Client: My starting design is an antibody Fv, numbered sequentially along each chain: VH: EVTLKESGPALVKPTQTLTLTCTFSGFLSRLNEIEIGWIRQPPGKALEWLANIRWTGDKFYNPSLKNRLTISKDTSKNQVVLTMTNMDPVDTATYYCARVYAGVISVWGQGTMVTVSS VL: DIQMTQSPSSLSASVGDRVTITCLASEDIFGNLAWYQQKPGKAPKLLIYAADGLFSGVPSRFSGSGSGTDYTLTISSLQPEDFATYYCQQHSALSLTFGGGTKVEIK

Its target is a VapC family toxin from a Nostocales type II toxin-antitoxin system: MSIYILDTNIVTLLQHEDNQIIQRIRVVDSSNIFVTTITLEEQLKGRLAIINKCNSNQNLQGLASAHRNLKLTQNFFCSLNLLEFNEAACECYKKLRQQKINRGSQDLRIAAIALVNRAIVVTQNRQDFKKVPDLSIEDWTR

Predicted structure:
């Protein structure tokens, strides 16, 4: 059975209940759907940046909203199968960088996680990910 | 497939209470908290947010209308109900229910037109 | 409440034109701004979330930008299907507010 890793953009579409993503998740066994700590890091970074700005500006109403969004993010990722950027993925990532595949480092790290797990990357950005050798890609919005 | 559909009367008399029901389906509730909102649009005018409800029970209302609005849920039927008291002809609008995530409205119902007149 | 001032209220443009619509918030909304497209008789649909995030199925000719109180929706080359009304909406506060809308008409 194939395992799938959702990239950051696809995770955001899922969070917003995109019909095409949901339809594909329903036909694929959800135990085979994974997200990564790369995506978690990106979303937490965004949540924390807004909290920092609200604190700096003493914006208490914005701060309450920002903390609610932090809670939404934590709850979403706690409900998912989460893959880490482990030592094998790190080594794969280094090799990809040495091959002058210097696309945005976060996407390349997701690709490395997918390669070491023999997973299919689900993304809308086929053009960027197809540059990674031996990577399997699907676009669930098509 | 995520869908939302509004139902309720097309015509309401002034001073009456409007009750609208949103029936929804296709959410991945295991992965996402369900949050449903109501937005209205008078003919030829801008969008106006009315209220949100989260499946955990939290509710949020437009402050200018809060004394007239009540939002509730029926978990057994996947329904959200909005009531609006003391209807007036200026409340004539298309009423939408919608899926909300972090304040972003990503999936809209088709809307239901409500006319308030004698 | 956070007030959203959208400009212009209407504009006329030709196919191929670059169109810019602006949205001004009464206070810092920290990039928490969405853009919607609405065609006559239809429900709105999401174009942009979080100021610059492109939603599923939205053509790349649409882009969002801005920070603080000033935000912009740009259509780089207007197409026939883009004649519609566009709304901004802040999602920084729990109480959501919309701009007044911008109607884009064919010249």
């Amino acid at each position: 059975m194939s395992i799938y890793i959702l990239d950051t953009n696809i995770v955001t579409l899922l969070q917003h209940e995109d019909n095409q993503i949901i339809q594909r998740i329903r036909v694929v066994d959800s135990s085979n759907i994974f997200v990564t700590t790369i995506t978690l890091e990106e979303q937490l970074k965004g949540r924390l940046a807004i909290i920092n700005k609200c604190n700096s500006n003493q914006n208490l109403q914005g701060l309450a909203s920002a903390h609610r969004n932090l809670k939404l993010t934590q709850n979403f990722f706690c409900s998912l199968n989460l893959l880490e950027f482990n030592e094998a993925a790190c080594e794969c990532y280094k090799k990809l960088r040495q091959q002058k595949i210097n696309r945005g480092s976060q996407d390349l790290r997701i690709a490395a996680i997918a390669l070491v797990n023999r997973a299919i990357v689900v993304t809308q950005n086929r053009q960027d990910f197809k540059k990674v050798p031996d990577l399997s890609i699907e676009d669930w919005t098509r | 497939e995520v869908t939302l559909k509004e139902s309720g009367p097309a015509l309401v008399k002034p001073t009456q209470t409007l009750t609208l029901t949103c029936t929804f389906s296709g959410f991945l509730s295991r992965l996402n908290e369900i949050e449903i909102g109501w937005i209205r649009q008078p003919p030829g005018k801008a969008l106006e947010w009315l209220a949100n409800i989260r499946w955990t029970g939290d509710k949020f209302y437009n402050p200018s209308l809060k004394n007239r609005l009540t939002i509730s849920k029926d978990t057994s039927k996947n329904q959200v109900v909005l009531t609006m008291t003391n209807m007036d002809p200026v409340d004539t609008a298309t009423y939408y229910c919608a899926r909300v995530y972090a304040g972003v409205i990503s999936v809209w119902g088709q809307g239901t037109m409500v006319t308030v007149s004698s | 409440d956070i007030q959203m001032t959208q400009s212009p209220s209407s504009l006329s443009a030709s196919v191929g034109d670059r169109v810019t619509i602006t949205c001004l918030a009464s206070e810092d909304i920290f990039g928490n701004l969405a853009w919607y497209q609405q065609k006559p008789g239809k429900a709105p649909k999401l174009l942009i979330y979080a100021a610059d995030g492109l939603f599923s199925g939205v053509p790349s000719r649409f882009s969002g930008s801005g920070s603080g109180t000033d935000y912009t929706l740009t259509i780089s080359s207007l197409q026939p299907e883009d004649f519609a009304t566009y709304y901004c909406q802040q999602h920084s506060a729990l109480s959501l507010t919309f701009g007044g809308g911008t109607k884009v008409e064919i010249k």

How does the design sit?

Consultant: Every structure and binding verdict here comes from computation, not measurement. CDR-H3 meets target residues 15 to 17, where VH Arg99 forms a salt bridge with Glu17. CDR-H1 reaches the target's Ile22 and Arg26, while VL touches its Leu13, Ile50 and Ser65.

Client: Which direction does binding move with leucine in place of VL Ser92?

Consultant: Upward, by prediction. This CDR-L3 position keeps its backbone hydrogen bond to target Ser65 and now rests against Gly62, whose lack of a side chain plausibly leaves room for leucine. Contacts also shift in CDR-H1. This design becomes the incumbent, the base for further swaps.

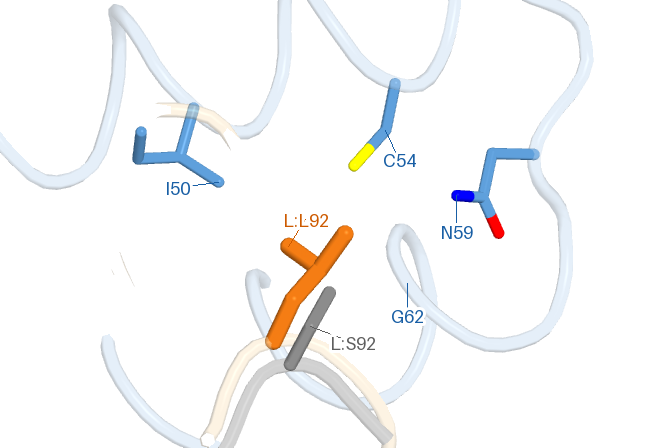
Leucine (orange) in place of VL Ser92 (gray), with target Ile50, Cys54, Asn59 and Gly62 in blue. These views use one predicted model apiece and draw its polar contacts as dashes; the text counts only contacts that most of the models share.

Client: Classify tyrosine in place of VH Ser106 with histidine in place of VL Asp28: enhancing, neutral or detrimental?

Consultant: Severely detrimental, as modelled, with no reliable pose. VH Ser106 fits against target His16 and hydrogen-bonds to its backbone, whereas VL Asp28 only grazes target Asn57. Tyrosine may be too bulky, though either swap could be responsible.

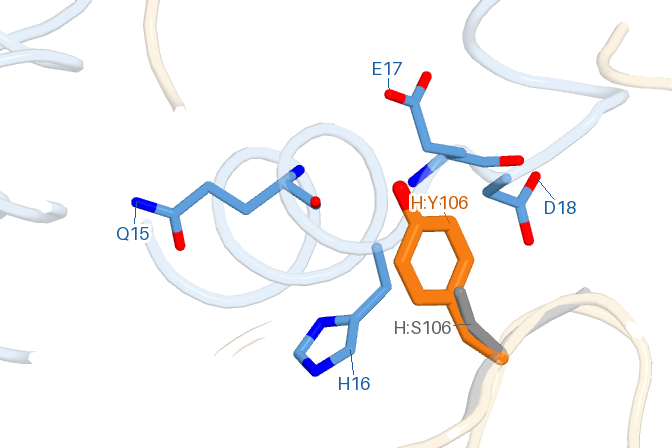
Tyrosine in place of VH Ser106, overlaid on the incumbent's pose beside target Gln15, His16, Glu17 and Asp18.

Client: Is valine in place of VL Leu54, with phenylalanine in place of VL Leu92, harmful or helpful?

Consultant: Neither, the prediction suggests, so the incumbent stays. VL position 54 makes no consistent contact either way. Phenylalanine reaches beyond target Gly62 to Ile50, Cys54 and Asn59, while CDR-H1 trades hydrogen bonds. The wider contact brings no evident net benefit.

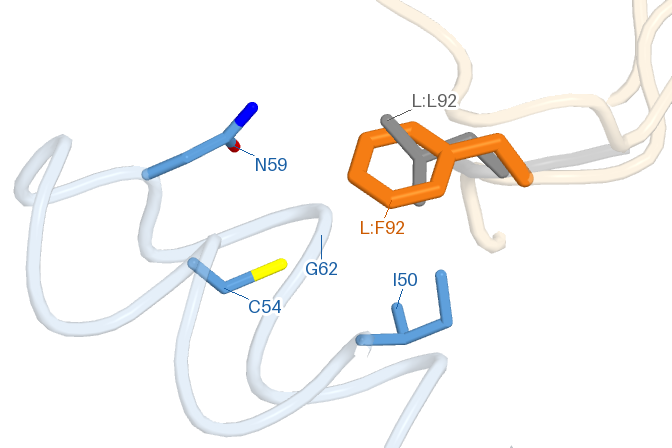
Phenylalanine in place of VL Leu92, with target Ile50, Cys54, Asn59 and Gly62.

Client: True or false: leucine in place of VH Tyr101, with isoleucine in place of VL Leu54, would outperform the incumbent.

Consultant: False; it is predicted to underperform badly, and its placement is uncertain. VH Tyr101 hydrogen-bonds to target Gln15 and lies against His16 and Leu72. Leucine lacks both ring and hydroxyl, the likelier cause since VL Leu54 has no stable contact to lose.

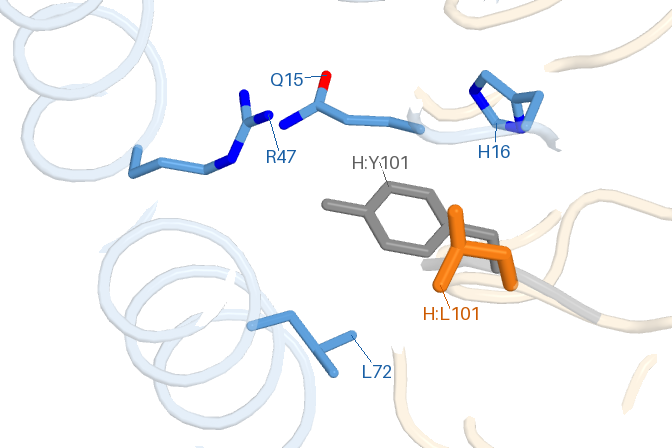
Leucine in place of VH Tyr101, with target Gln15, His16, Arg47 and Leu72.

Client: Which way does binding go with methionine in place of VH Leu28 and glutamate in place of VL Asn32?

Consultant: Upward, as computed, and both carry forward. Methionine keeps the backbone bond to target Glu17 and the contacts with Ile22 and Ile25, adding Leu14. Its flexible chain may suit that hydrophobic patch. VL position 32 brushes target Ile50, and now Asn69 too, but its share of the gain cannot be separated.

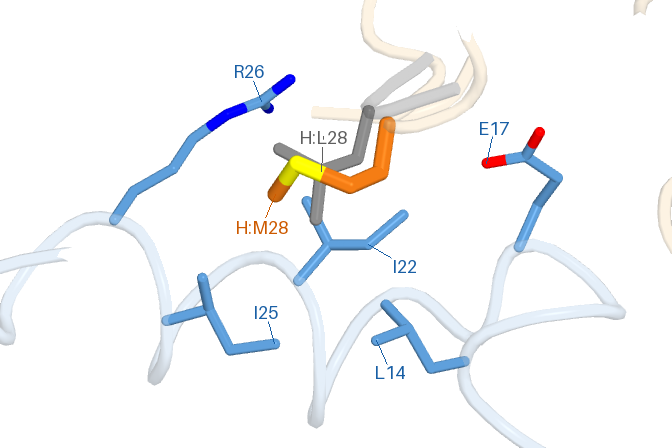
Methionine in place of VH Leu28, with target Leu14, Glu17, Ile22, Ile25 and Arg26.

Client: How would you classify isoleucine in place of VH Arg54 with arginine in place of VL Leu92?

Consultant: Detrimental to predicted affinity. Isoleucine still touches target Arg68 and removes a like-charge pairing. The new VL arginine hydrogen-bonds to target Gly62 and Ser65 but gives up leucine's packing. Partly burying its charge may cost more than those bonds repay.

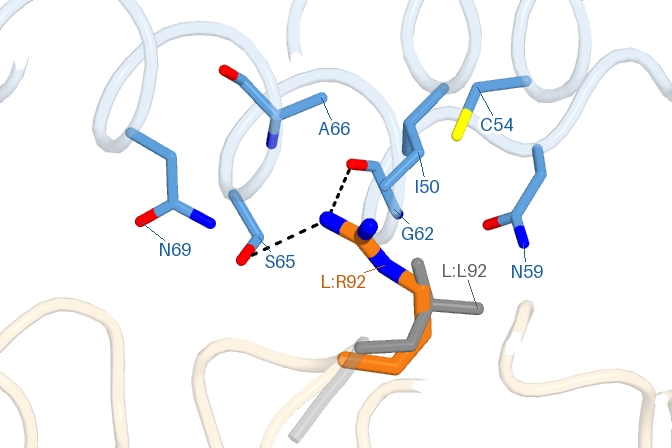
Arginine in place of VL Leu92, with target residues including Ile50, Gly62 and Ser65.

Client: Does lysine in place of VH Arg30, with leucine in place of VH Ala102, harm or help?

Consultant: Apparently neither, in the model, so they are not kept. Both arginine and lysine merely skim target Ser79. Leucine settles against target Asn69, which alanine only brushes, without a net gain.

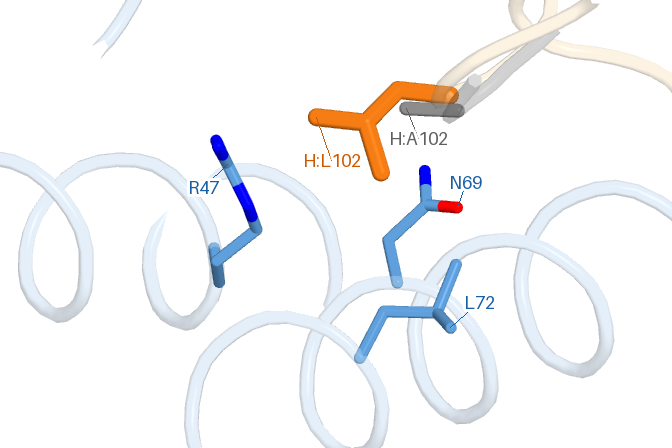
Leucine in place of VH Ala102, with target Arg47, Asn69 and Leu72.

Client: True or false: glutamine in place of both VH Arg54 and VH Ser106 would beat the incumbent.

Consultant: False; weaker binding is expected. Contacts with target Arg68 and His16 persist, but the hydrogen bond from VH position 106 to the His16 backbone disappears, and VH Met28 leaves target Leu14. Serine's short reach may suit that bond.

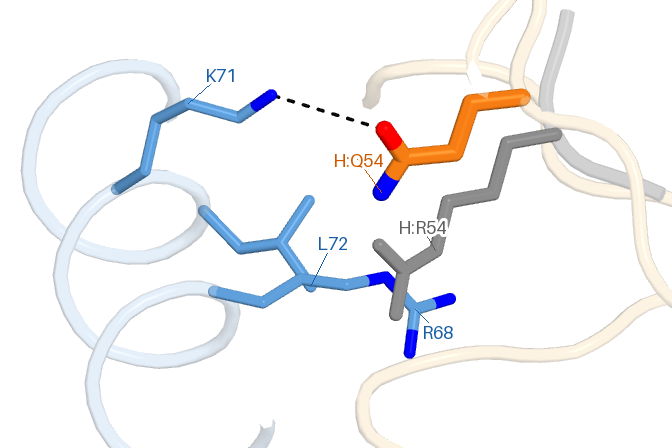
Glutamine in place of VH Arg54, with target Arg68, Lys71 and Leu72.

Client: Where does binding move with aspartate in place of VH Glu33 and glutamate in place of VH Val104?

Consultant: Upward in the prediction, making this the incumbent. VH Glu33 only grazes the target, whereas the shorter aspartate nestles against its Leu72 and hydrogen-bonds to Asn75. VH Glu104 replaces valine's packing against target His16 with a hydrogen bond. Either polar contact could explain the gain.

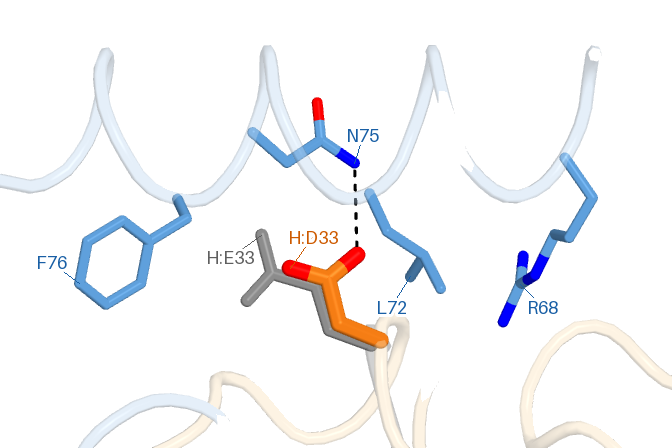
Aspartate in place of VH Glu33, with target Arg68, Leu72, Asn75 and Phe76.

Client: Enhancing, neutral or detrimental: tyrosine in place of VH Phe27 with asparagine in place of VH Glu104?

Consultant: Detrimental, as computed. Phenylalanine lies against target Glu17 and bonds through its backbone to Arg26; tyrosine scarcely reaches either. Asparagine still hydrogen-bonds to target His16, so the added hydroxyl is suspect, although the lost charge may matter too.

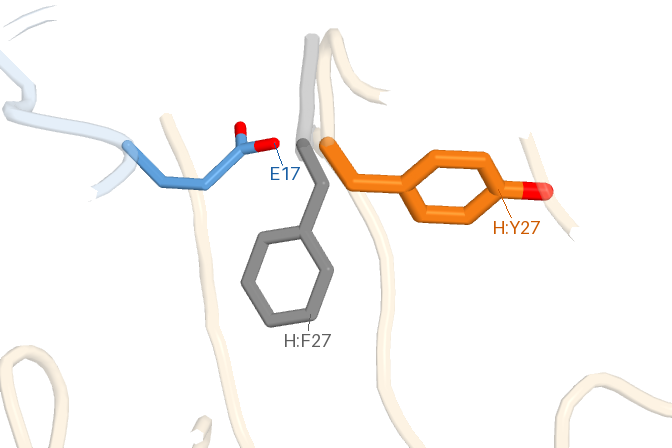
Tyrosine in place of VH Phe27, with target Glu17.

Client: Is asparagine in place of VH Phe27, with valine in place of VL Leu94, harmful or helpful?

Consultant: Very harmful, the model suggests. Asparagine makes no lasting contact, and backbone bonds from VH Val2 and Gly26 to target Asn19 and Arg26 vanish. The phenyl ring may brace this region. The shorter valine also loses most of leucine's contact with target Ser65.

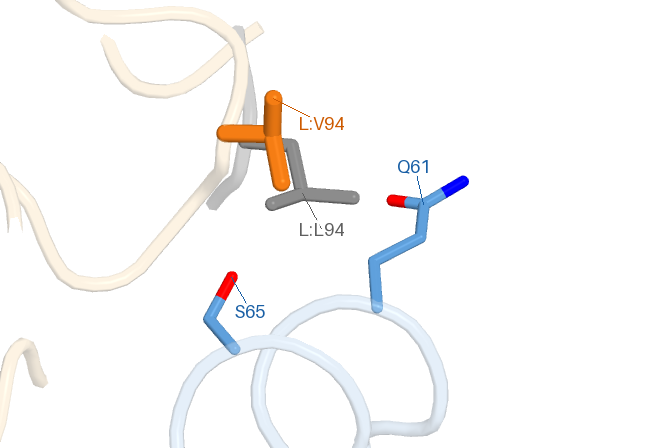
Valine in place of VL Leu94, with target Gln61 and Ser65.

Client: True or false: arginine in place of VL Phe55 would outperform the incumbent.

Consultant: False; it is predicted to underperform. This CDR-L2 ring covers target Leu13 and His16. Arginine instead hydrogen-bonds to the His16 backbone, while VH Ser106 loses its own bond there. This lone swap suggests that nonpolar packing suits the spot better.

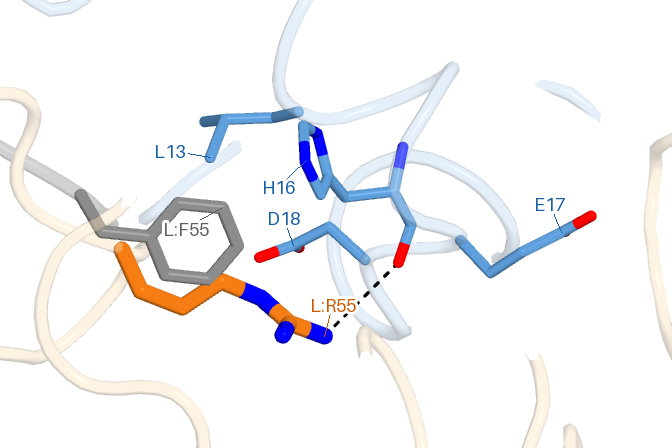
Arginine in place of VL Phe55, with target Leu13, His16, Glu17 and Asp18.

Client: Which direction does binding take with asparagine in place of VH Ser29?

Consultant: Predicted binding stays flat, so serine remains. Both hydrogen-bond to target Glu17. Asparagine adds packing there and a bond to the target's Gln15 backbone, seemingly without benefit.

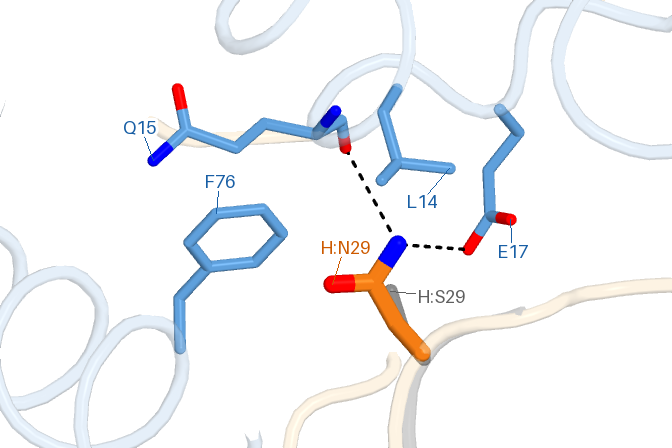
Asparagine in place of VH Ser29, with target Leu14, Gln15, Glu17 and Phe76.

Client: Classify lysine in place of VH Arg54 with isoleucine in place of VH Arg99.

Consultant: Detrimental, by prediction. Lysine still touches target Arg68. Isoleucine touches target Glu17 but cannot form the salt bridge, probably the greater loss, though neither swap appears alone.

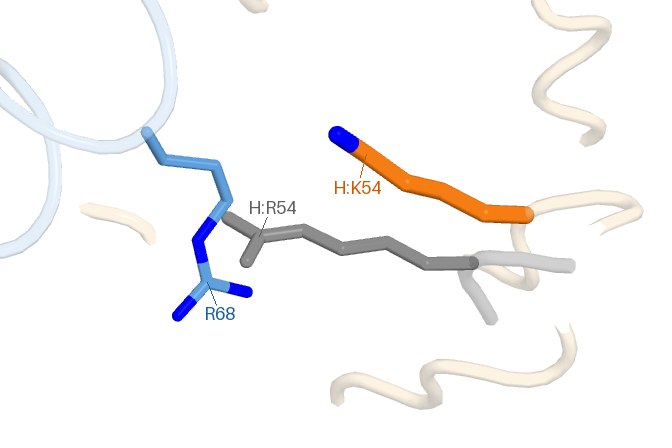
Lysine in place of VH Arg54, with target Arg68.

Client: Harmful or helpful: threonine in place of VH Asp33 with tyrosine in place of VL His91?

Consultant: Harmful, as modelled. Threonine keeps contact with target Leu72 and Asn75 and adds Phe76, but loses the Asn75 hydrogen bond. VL position 91 hardly meets target Ser65 either way, so that lost bond is a plausible cause.

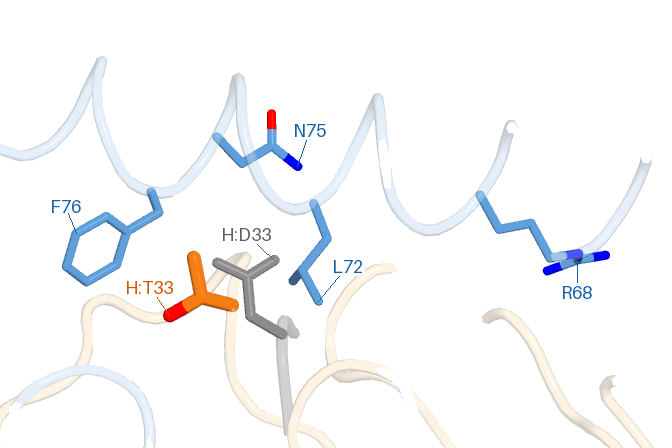
Threonine in place of VH Asp33, with target Arg68, Leu72, Asn75 and Phe76.

Client: Which design is best overall?

Consultant: The one carrying VH Met28, Asp33 and Glu104 with VL Glu32 and Leu92. It has a confidently modelled interface and is predicted to bind far better than the start: VH: EVTLKESGPALVKPTQTLTLTCTFSGFMSRLNDIEIGWIRQPPGKALEWLANIRWTGDKFYNPSLKNRLTISKDTSKNQVVLTMTNMDPVDTATYYCARVYAGEISVWGQGTMVTVSS VL: DIQMTQSPSSLSASVGDRVTITCLASEDIFGELAWYQQKPGKAPKLLIYAADGLFSGVPSRFSGSGSGTDYTLTISSLQPEDFATYYCQQHLALSLTFGGGTKVEIK

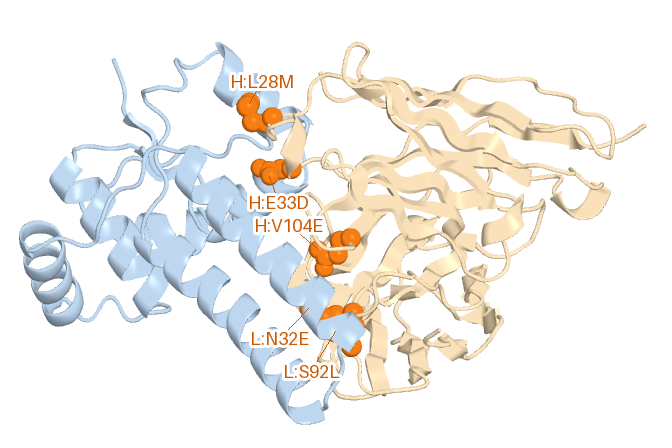
The final complex, with the target pale blue, the binder pale orange and side chains that differ from the start as orange spheres.

Client: What does this target want from a binder?

Consultant: The predictions favor a close fit around its Gln15, His16 and Glu17. In VH, that means a positive charge at 99, tyrosine at 101, a hydrogen-bonding glutamate at 104, a small serine at 106 and phenylalanine at 27. Nonpolar side chains suit VH 28 against target Leu14, Ile22 and Ile25, VL 55 against target Leu13, and VL 92 against target Gly62. A short hydrogen-bond acceptor at VH 33 suits target Asn75.

They argue against bulk at VH 106, arginine at VL 55 or 92, and removing the rings at VH 27 and 101. Most swaps come in pairs, so most of these preferences remain inferences.